The target is the toluene tolerance protein Ttg2D from Alcanivoracaceae.

Target sequence: MKRLWQQLLSIPLLVLGLSTLAQAQDPDDVIRDAVESLTQRIDAERERMSRDPAYTRMVVTEELENLVDFRRITRLVMGEHFDAASRDQRNAFLERFRASLVQTYAAGVTMYTGQQIQVLPMGEGDVRGNRARVQMEFTTDSGRVVPIAYTLFQSDDQWRVDNVIVNGLNLGRVFRAQFEQAMAQYNGDIDQVIANWSAEVEVEGANPAEAVEEATGGA

Starting minibinder sequence: LEEILKNLIEDPEDKKVFEQMLKLARKLGGPAGPFLQSFAYLFALGIIDRENAKKIIKKYEKLAS

Structure prediction before any mutation:
């Protein structure tokens, strides 16, 4: 079956991700290649991506599929509740978290206009066994340098991202705190936590239905 | 998450911009609301400059009208 698309929509990135995983890469090269792949895709398809949010989310999903270790992130974020969760609950949370990450990454993609992204050389101690840290600098339109650090884990000779620190904020720790708070809010009901995940805005009253409910309840 | 990110913002003017983005995101709902929320988070993280955040607000206000 030939899947050659004139519009280069999705297939090359999925196929390339699988092919490149057959060879060991250094962890900083994994990040450099991901940045290059995404920025080249944006440069080639900027007009379509700006017009079509669903297409942008599809591109981002393809870019993240083999870059990010969603299974390890799920364990990190669920923390002590991971072992108590069923396989179906873990997978459901993984999918909710992936959707949330795709949404935010897609928003960031629409803001990319050629800003400088520099993956820094790895230093001594940045690789320790199956763990690595890769530092990156994003320079905004105003010239501000935003430090971004990725942590990666190597499994089956593949380095994948399992955490990110943006401008000093450890997002893995933030998301774990969110999960703990949601568990307390829903009295330990993991299914309710999952159903309302990435709907942080909806839980905090950003959902239009919730806003109407509060207004009528207050009347 | 909102409170953590709001506390990252030192400049009172930027706090107002962040709150304005989130308020508008809640008002819009639907598919547009989550996008604007994501922009607010990226702004709080420093990825988006104030001028670009203001342009985003203006664009989404037009969408609400």
């Amino acid at each position: 079956m030939k899947r050659l698309w004139q519009q280069l929509l999705s297939i090359p990135l999925l196929v390339l991700g699988l092919s490149t995983l057959a060879q060991a890469q250094d962890p900083d090269d994994v990040i450099r290649d991901a940045v290059e792949s995404l920025t080249q895709r944006i440069d080639a398809e900027r007009e379509r991506m700006s017009r079509d949010p669903a297409y942008t989310r599809m591109v981002v999903t393809e870019e993240l599929e083999n870059l990010v270790d969603f299974r390890r992130i799920t364990r990190l974020v669920m923390g002590e509740h991971f072992d108590a969760a069923s396989r179906d609950q873990r997978n459901a949370f993984l999918e909710r978290f992936r959707a949330s990450l795709v949404q935010t990454y897609a928003a960031g993609v629409t803001m990319y206009t050629g800003q400088q992204i520099q993956v820094l050389p790895m230093g001594e101690g940045d690789v320790r066994g199956n763990r690595a840290r890769v530092q990156m600098e994003f320079t905004t339109d105003s010239g501000r340098v935003v430090p971004i650090a990725y942590t990666l884990f190597q499994s089956d000779d593949q380095w994948r991202v399992d955490n990110v620190i943006v401008n000093g904020l450890n997002l893995g720790r933030v998301f774990r705190a969110q999960f703990e708070q949601a568990m307390a809010q829903y009295n330990g009901d993991i299914d309710q936590v999952i159903a309302n995940w990435s709907a942080e805005v909806e839980v905090e009253g950003a959902n239009p239905a919730e806003a109407v409910e509060e207004a009528t309840g207050g009347a | 998450l909102e409170e953590i990110l709001k506390n990252l913002i030192e400049d009172p003017e930027d706090k107002k911009v962040f709150e304005q983005m989130l308020k508008l995101a809640r008002k819009l709902g639907g598919p547009a609301g989550p996008f604007l929320q994501s922009f607010a988070y990226l702004f709080a993280l420093g990825i988006i400059d104030r001028e670009n955040a203001k342009k985003i607000i203006k664009k989404y206000e037009k969408l609400a009208s």

All structures and effects on binding are computed, not measured, and may be mistaken.

The first candidate, I4→Q + D49→P in the binder, ranks far worse than the start, which remains the parent sequence. In the parent, I4 rests on target V174, while loop residue D49 hydrogen-bonds to target T140, D141 and S142 and forms a salt bridge with R144. Proline cannot replace those bonds, a likely cost, but the candidate has no reliable pose to confirm this.

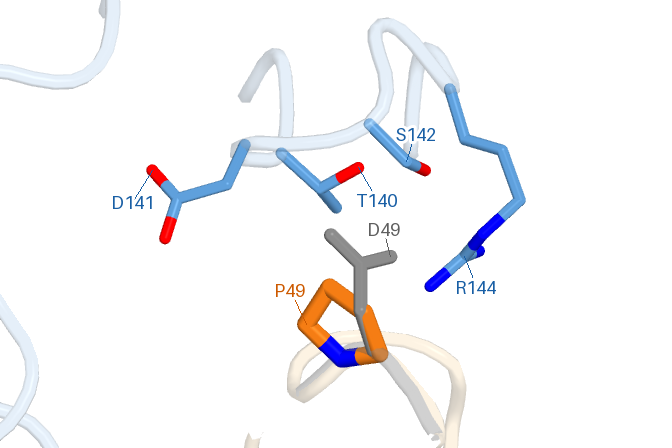
D49→P overlaid on the parent pose, with the old side chain gray, the new one orange, and target T140, D141, S142 and R144 blue. Only one of the repeated predictions is pictured each time, with dashes for its possible hydrogen bonds; the text follows the consensus of the predictions, so the two can differ.

L45→Y + N52→Y also ranks far worse. L45 in helix 3 normally lies against target V166, and N52 in helix 4 meets target M111 and D141. A tyrosine may be too bulky at either site, though the model cannot place this candidate with confidence.

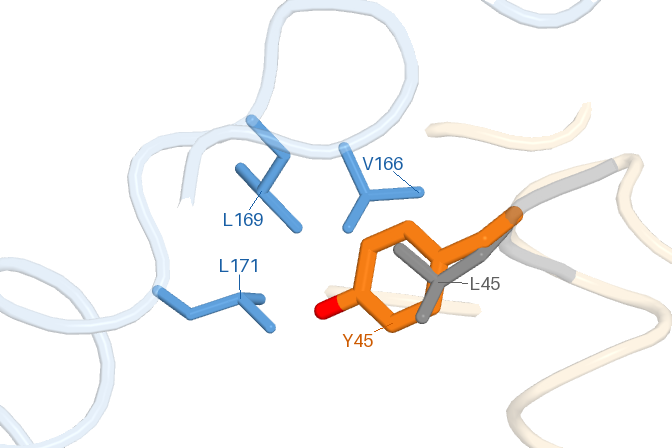
L45→Y overlaid on the parent pose, beside target V166, L169 and L171.

With I47→Y + I48→W, the modelled interaction gets much weaker. The parent's loop isoleucines touch target F138 and M111, respectively. No dependable pose emerges, so crowding by the larger rings is only an inference.

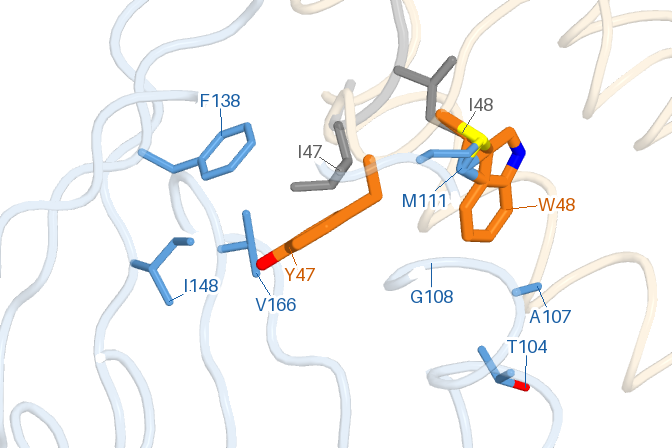
I47→Y + I48→W with target residues including M111, F138, I148 and V166.

L1→H + R26→E is far inferior by the score. The binder's terminal L1 only grazes target V174 and Q178, and R26 in helix 2 hardly reaches target V201. These slight contacts do not explain the drop, and the candidate's placement is uncertain.

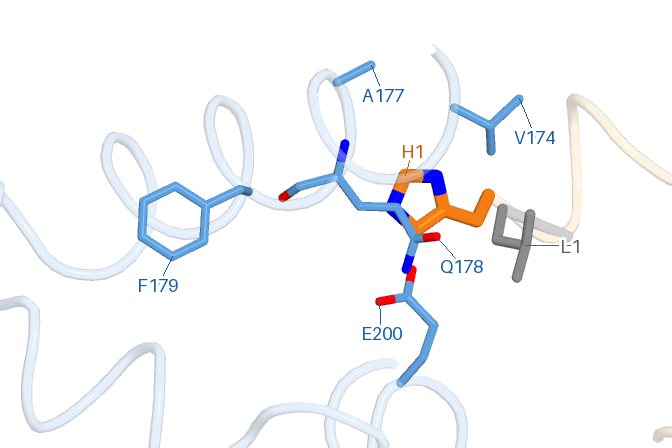
L1→H overlaid on the parent pose, near target V174, Q178 and E200.

Q37→Y + N52→R ranks about level with the parent and is not kept. The pose shifts, Y37 in helix 3 settles against target E200, and R52 trades a hydrogen bond to target D141 for a salt bridge. Attractive as these contacts look, the pair brings no net gain.

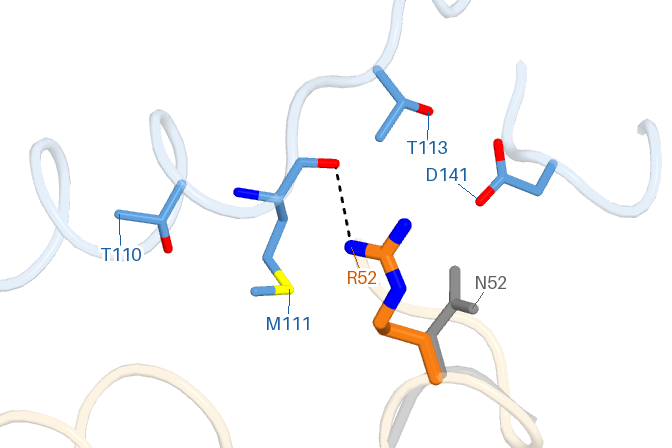
N52→R with target T110, M111, T113 and D141.

Q37→F + I47→L ranks better and becomes the parent sequence. In a shifted pose, L47 keeps the contact with target F138 and also reaches V146 and V166, whereas F37 finds no lasting partner. Leucine branches farther from the backbone than isoleucine and probably fits this hydrophobic patch better, although the swap is not tested alone.

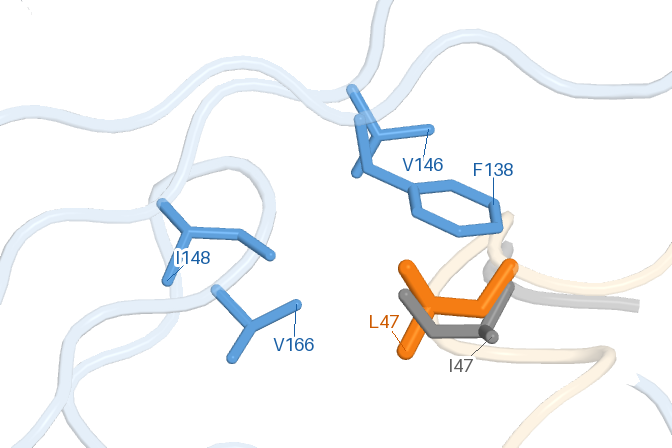
I47→L among target F138, V146, I148 and V166.

F35→D + F37→Q is superior by the score, and both swaps carry forward. F35 in helix 3 lies against target P53, Q103 and A107; D35 instead hydrogen-bonds to Q103. The restored Q37 touches target V201. A polar group may suit the Q103 amide better than a ring does, but either swap could supply the gain.

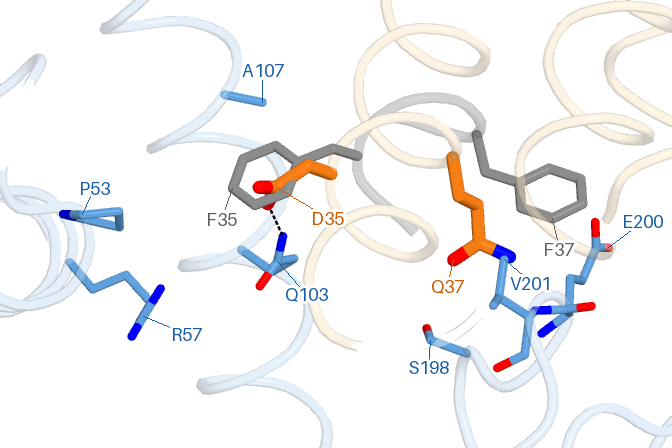
F35→D + F37→Q with target residues including P53, Q103, A107 and V201.

With L8→S + L22→M, the modelled interaction gets stronger, making this the new parent. S8 in helix 1 still touches target L169, and M22 in helix 2 just brushes target V201. Elsewhere, binder I4 gains target A177 and Q178, and binder L1 gains a backbone hydrogen bond to target E200. The smaller serine may let helix 1 settle differently, though its share cannot be separated from methionine's.

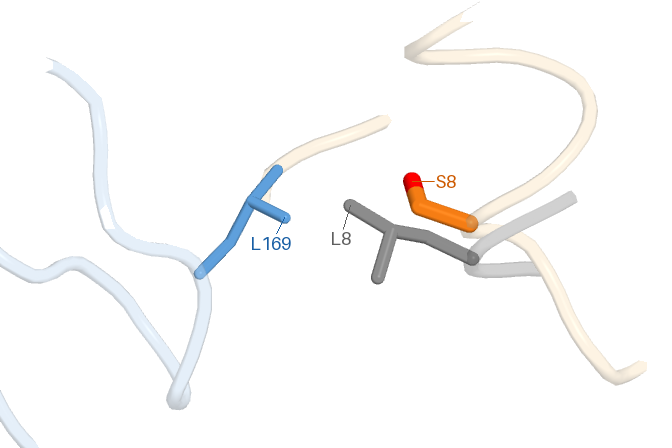
L8→S beside target L169.

P34→L + N52→D leaves the ranking about unchanged and is set aside. L34 in helix 3 reaches target V203, while D52 loses the hydrogen bond to target D141 and puts a like charge near it. The effects may cancel, or both may be small.

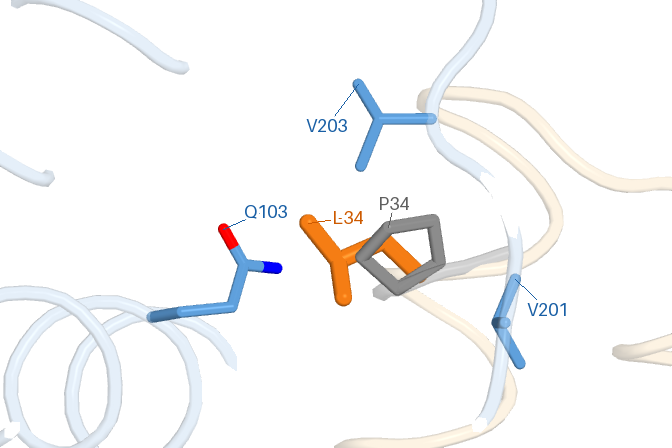
P34→L with target Q103, V201 and V203.

Y41→T + I48→L roughly ties with the parent, which stays. In helix 3, T41 gives up tyrosine's hydrogen bond to target E200 and touches target T104 instead. L48 retains the packing against target M111 and adds a backbone hydrogen bond to target R144, suggesting that a similarly sized aliphatic side chain is tolerated.

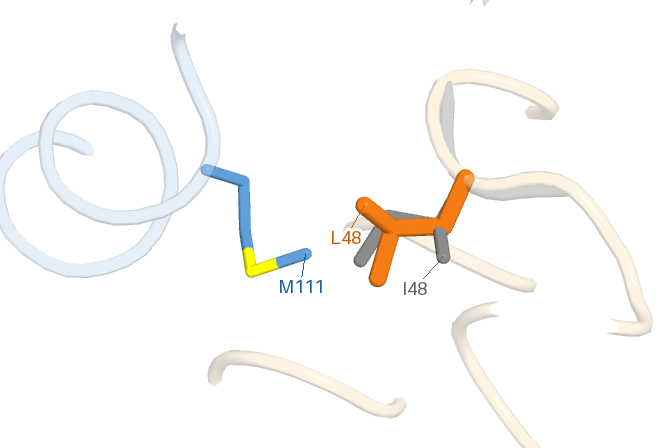
I48→L beside target M111.

L1→Q + I48→R ranks worse and is dropped. Q1 stays against target Q178, but binder positions 1 and 2 lose their backbone bonds to target E200, and binder I4 leaves target A177 and Q178. R48 keeps its contact with target M111 and adds hydrogen bonds. A looser N-terminus or a charge beside the nonpolar methionine could be responsible.

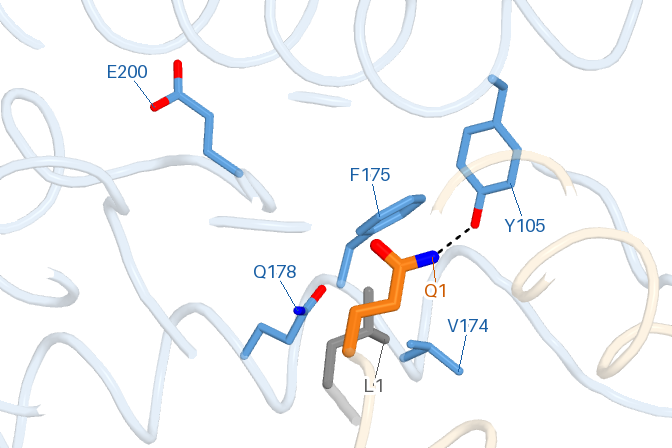
L1→Q with target residues including V174, Q178 and E200.

For F39→L + D49→G, the modelled interaction gets far weaker. L39 in helix 3 still meets target A107 and M111, as phenylalanine does, but G49 loses the whole polar network with target T140, D141, S142 and R144. That loss is the likelier cause and agrees with the proline candidate at 49, although some packing elsewhere also disappears.

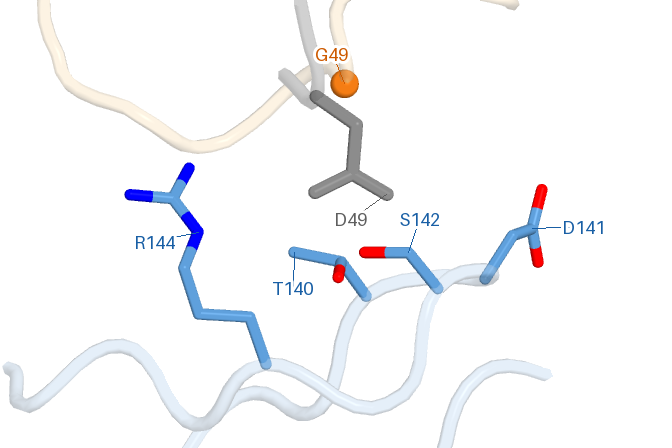
D49→G with target T140, D141, S142 and R144.

L1→Y + L45→W is inferior to the parent by the score. Y1 adds contacts with target V174, F175 and Q181. W45, however, moves to target T104 and L171, giving up V166 and the backbone bond to N167, while binder I4 and S8 lose target V174 and L169. As with tyrosine at 45, a large ring may not fit where leucine sits.

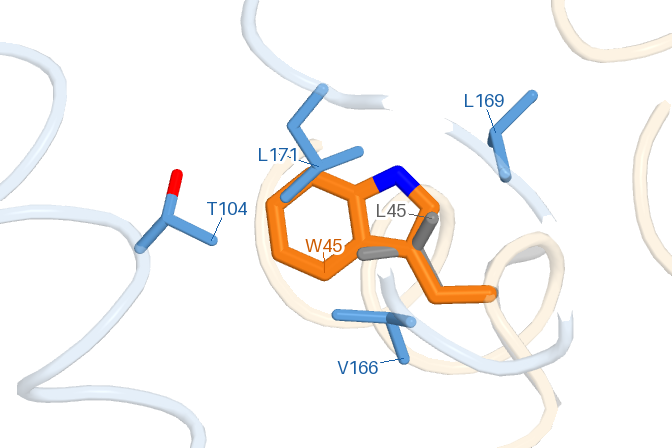
L45→W with target T104, V166, L169 and L171.

K27→E + I56→L ranks much the same, so the parent is retained. In helix 2, E27 loses only a marginal contact with target E204. In helix 4, L56 covers target M111 as isoleucine does, consistent with a conservative swap.

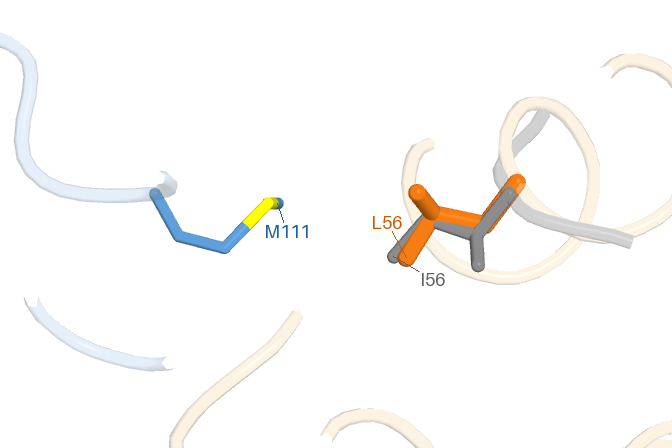
I56→L beside target M111.

Y41→F + I57→V makes no clear difference by the score and is not adopted. Lacking the hydroxyl, F41 loses the bond to target E200 and instead nestles against target T104, L171 and F175. Position 57 in helix 4 has no stable target contact either way. Together with the threonine candidate, this suggests the hydrogen bond from Y41 is replaceable.

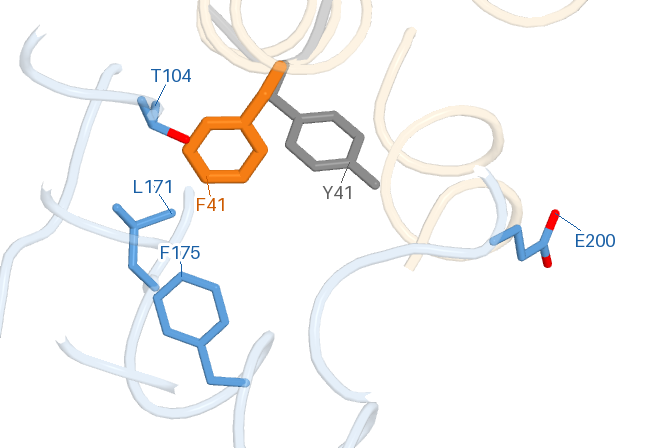
Y41→F with target T104, L171, F175 and E200.

L1→F + F39→P ranks far worse than the parent. F1 lies against target V174 and F175 but loses Q178 and the backbone bond to E200. P39 keeps target M111 but loses A107. Proline lacks the backbone NH that helices use for hydrogen bonding, so it may also distort helix 3, which carries much of the interface.

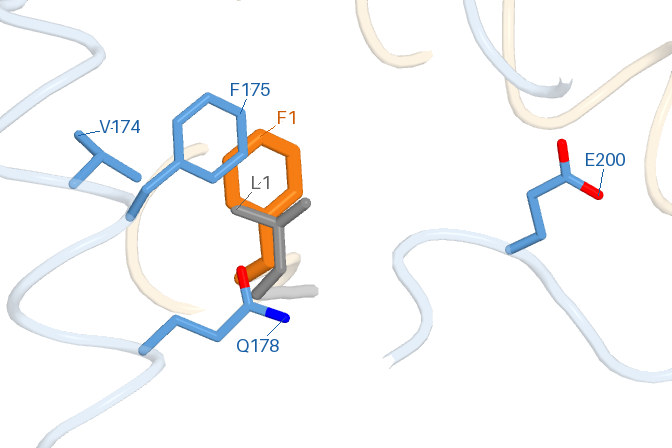
L1→F with target V174, F175, Q178 and E200.

With P34→A + K58→E, the modelled interaction holds about steady, and the parent stays. Like proline, A34 only skims the target around Q103 and V201. Neither lysine nor glutamate at 58, in helix 4, makes a persistent target contact.

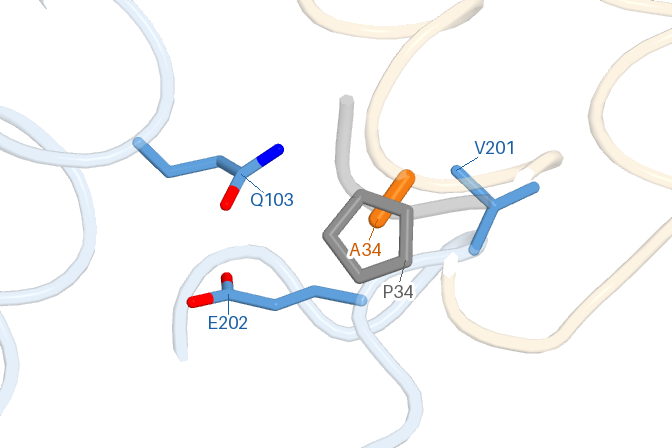
P34→A with target Q103, V201 and E202.

The best design overall is the start plus L8→S + L22→M + F35→D + I47→L. It ranks far better than the start, and its interface is predicted with confidence.

Final sequence: LEEILKNSIEDPEDKKVFEQMMKLARKLGGPAGPDLQSFAYLFALGLIDRENAKKIIKKYEKLAS

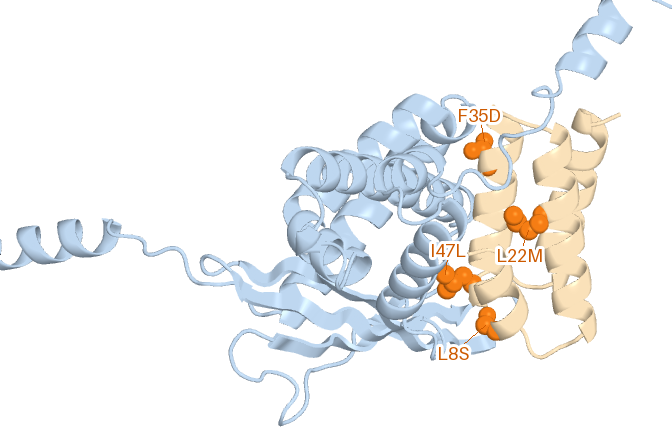
The final complex, with the target pale blue, the binder pale orange, and side chains that differ from the start as orange spheres.

Because the swaps come in pairs, preferences at single positions are inferred. The predictions favor a binder loop with aspartate at 49 to engage target T140, D141, S142 and R144, preceded by medium-sized aliphatic side chains: leucine at 45 against target V166, leucine at 47 against target F138, V146 and V166, and isoleucine or leucine at 48 against target M111. Binder F39, L42 and I56 extend the nonpolar cover over the target helix bearing T104, A107 and M111. The best-ranked combination also has a polar D35 facing target Q103, a small S8 beside target L169, and binder L1 and I4 along the target helix around Q178.

Binder positions 34, 37 and 41 appear tolerant, and 52 accepts either charge. The predictions argue against aromatic rings at 45, 47 and 48, arginine at 48, proline at 39 and loss of the D49 side chain. Every candidate that replaces L1 also ranks worse, so leucine is the safer choice there.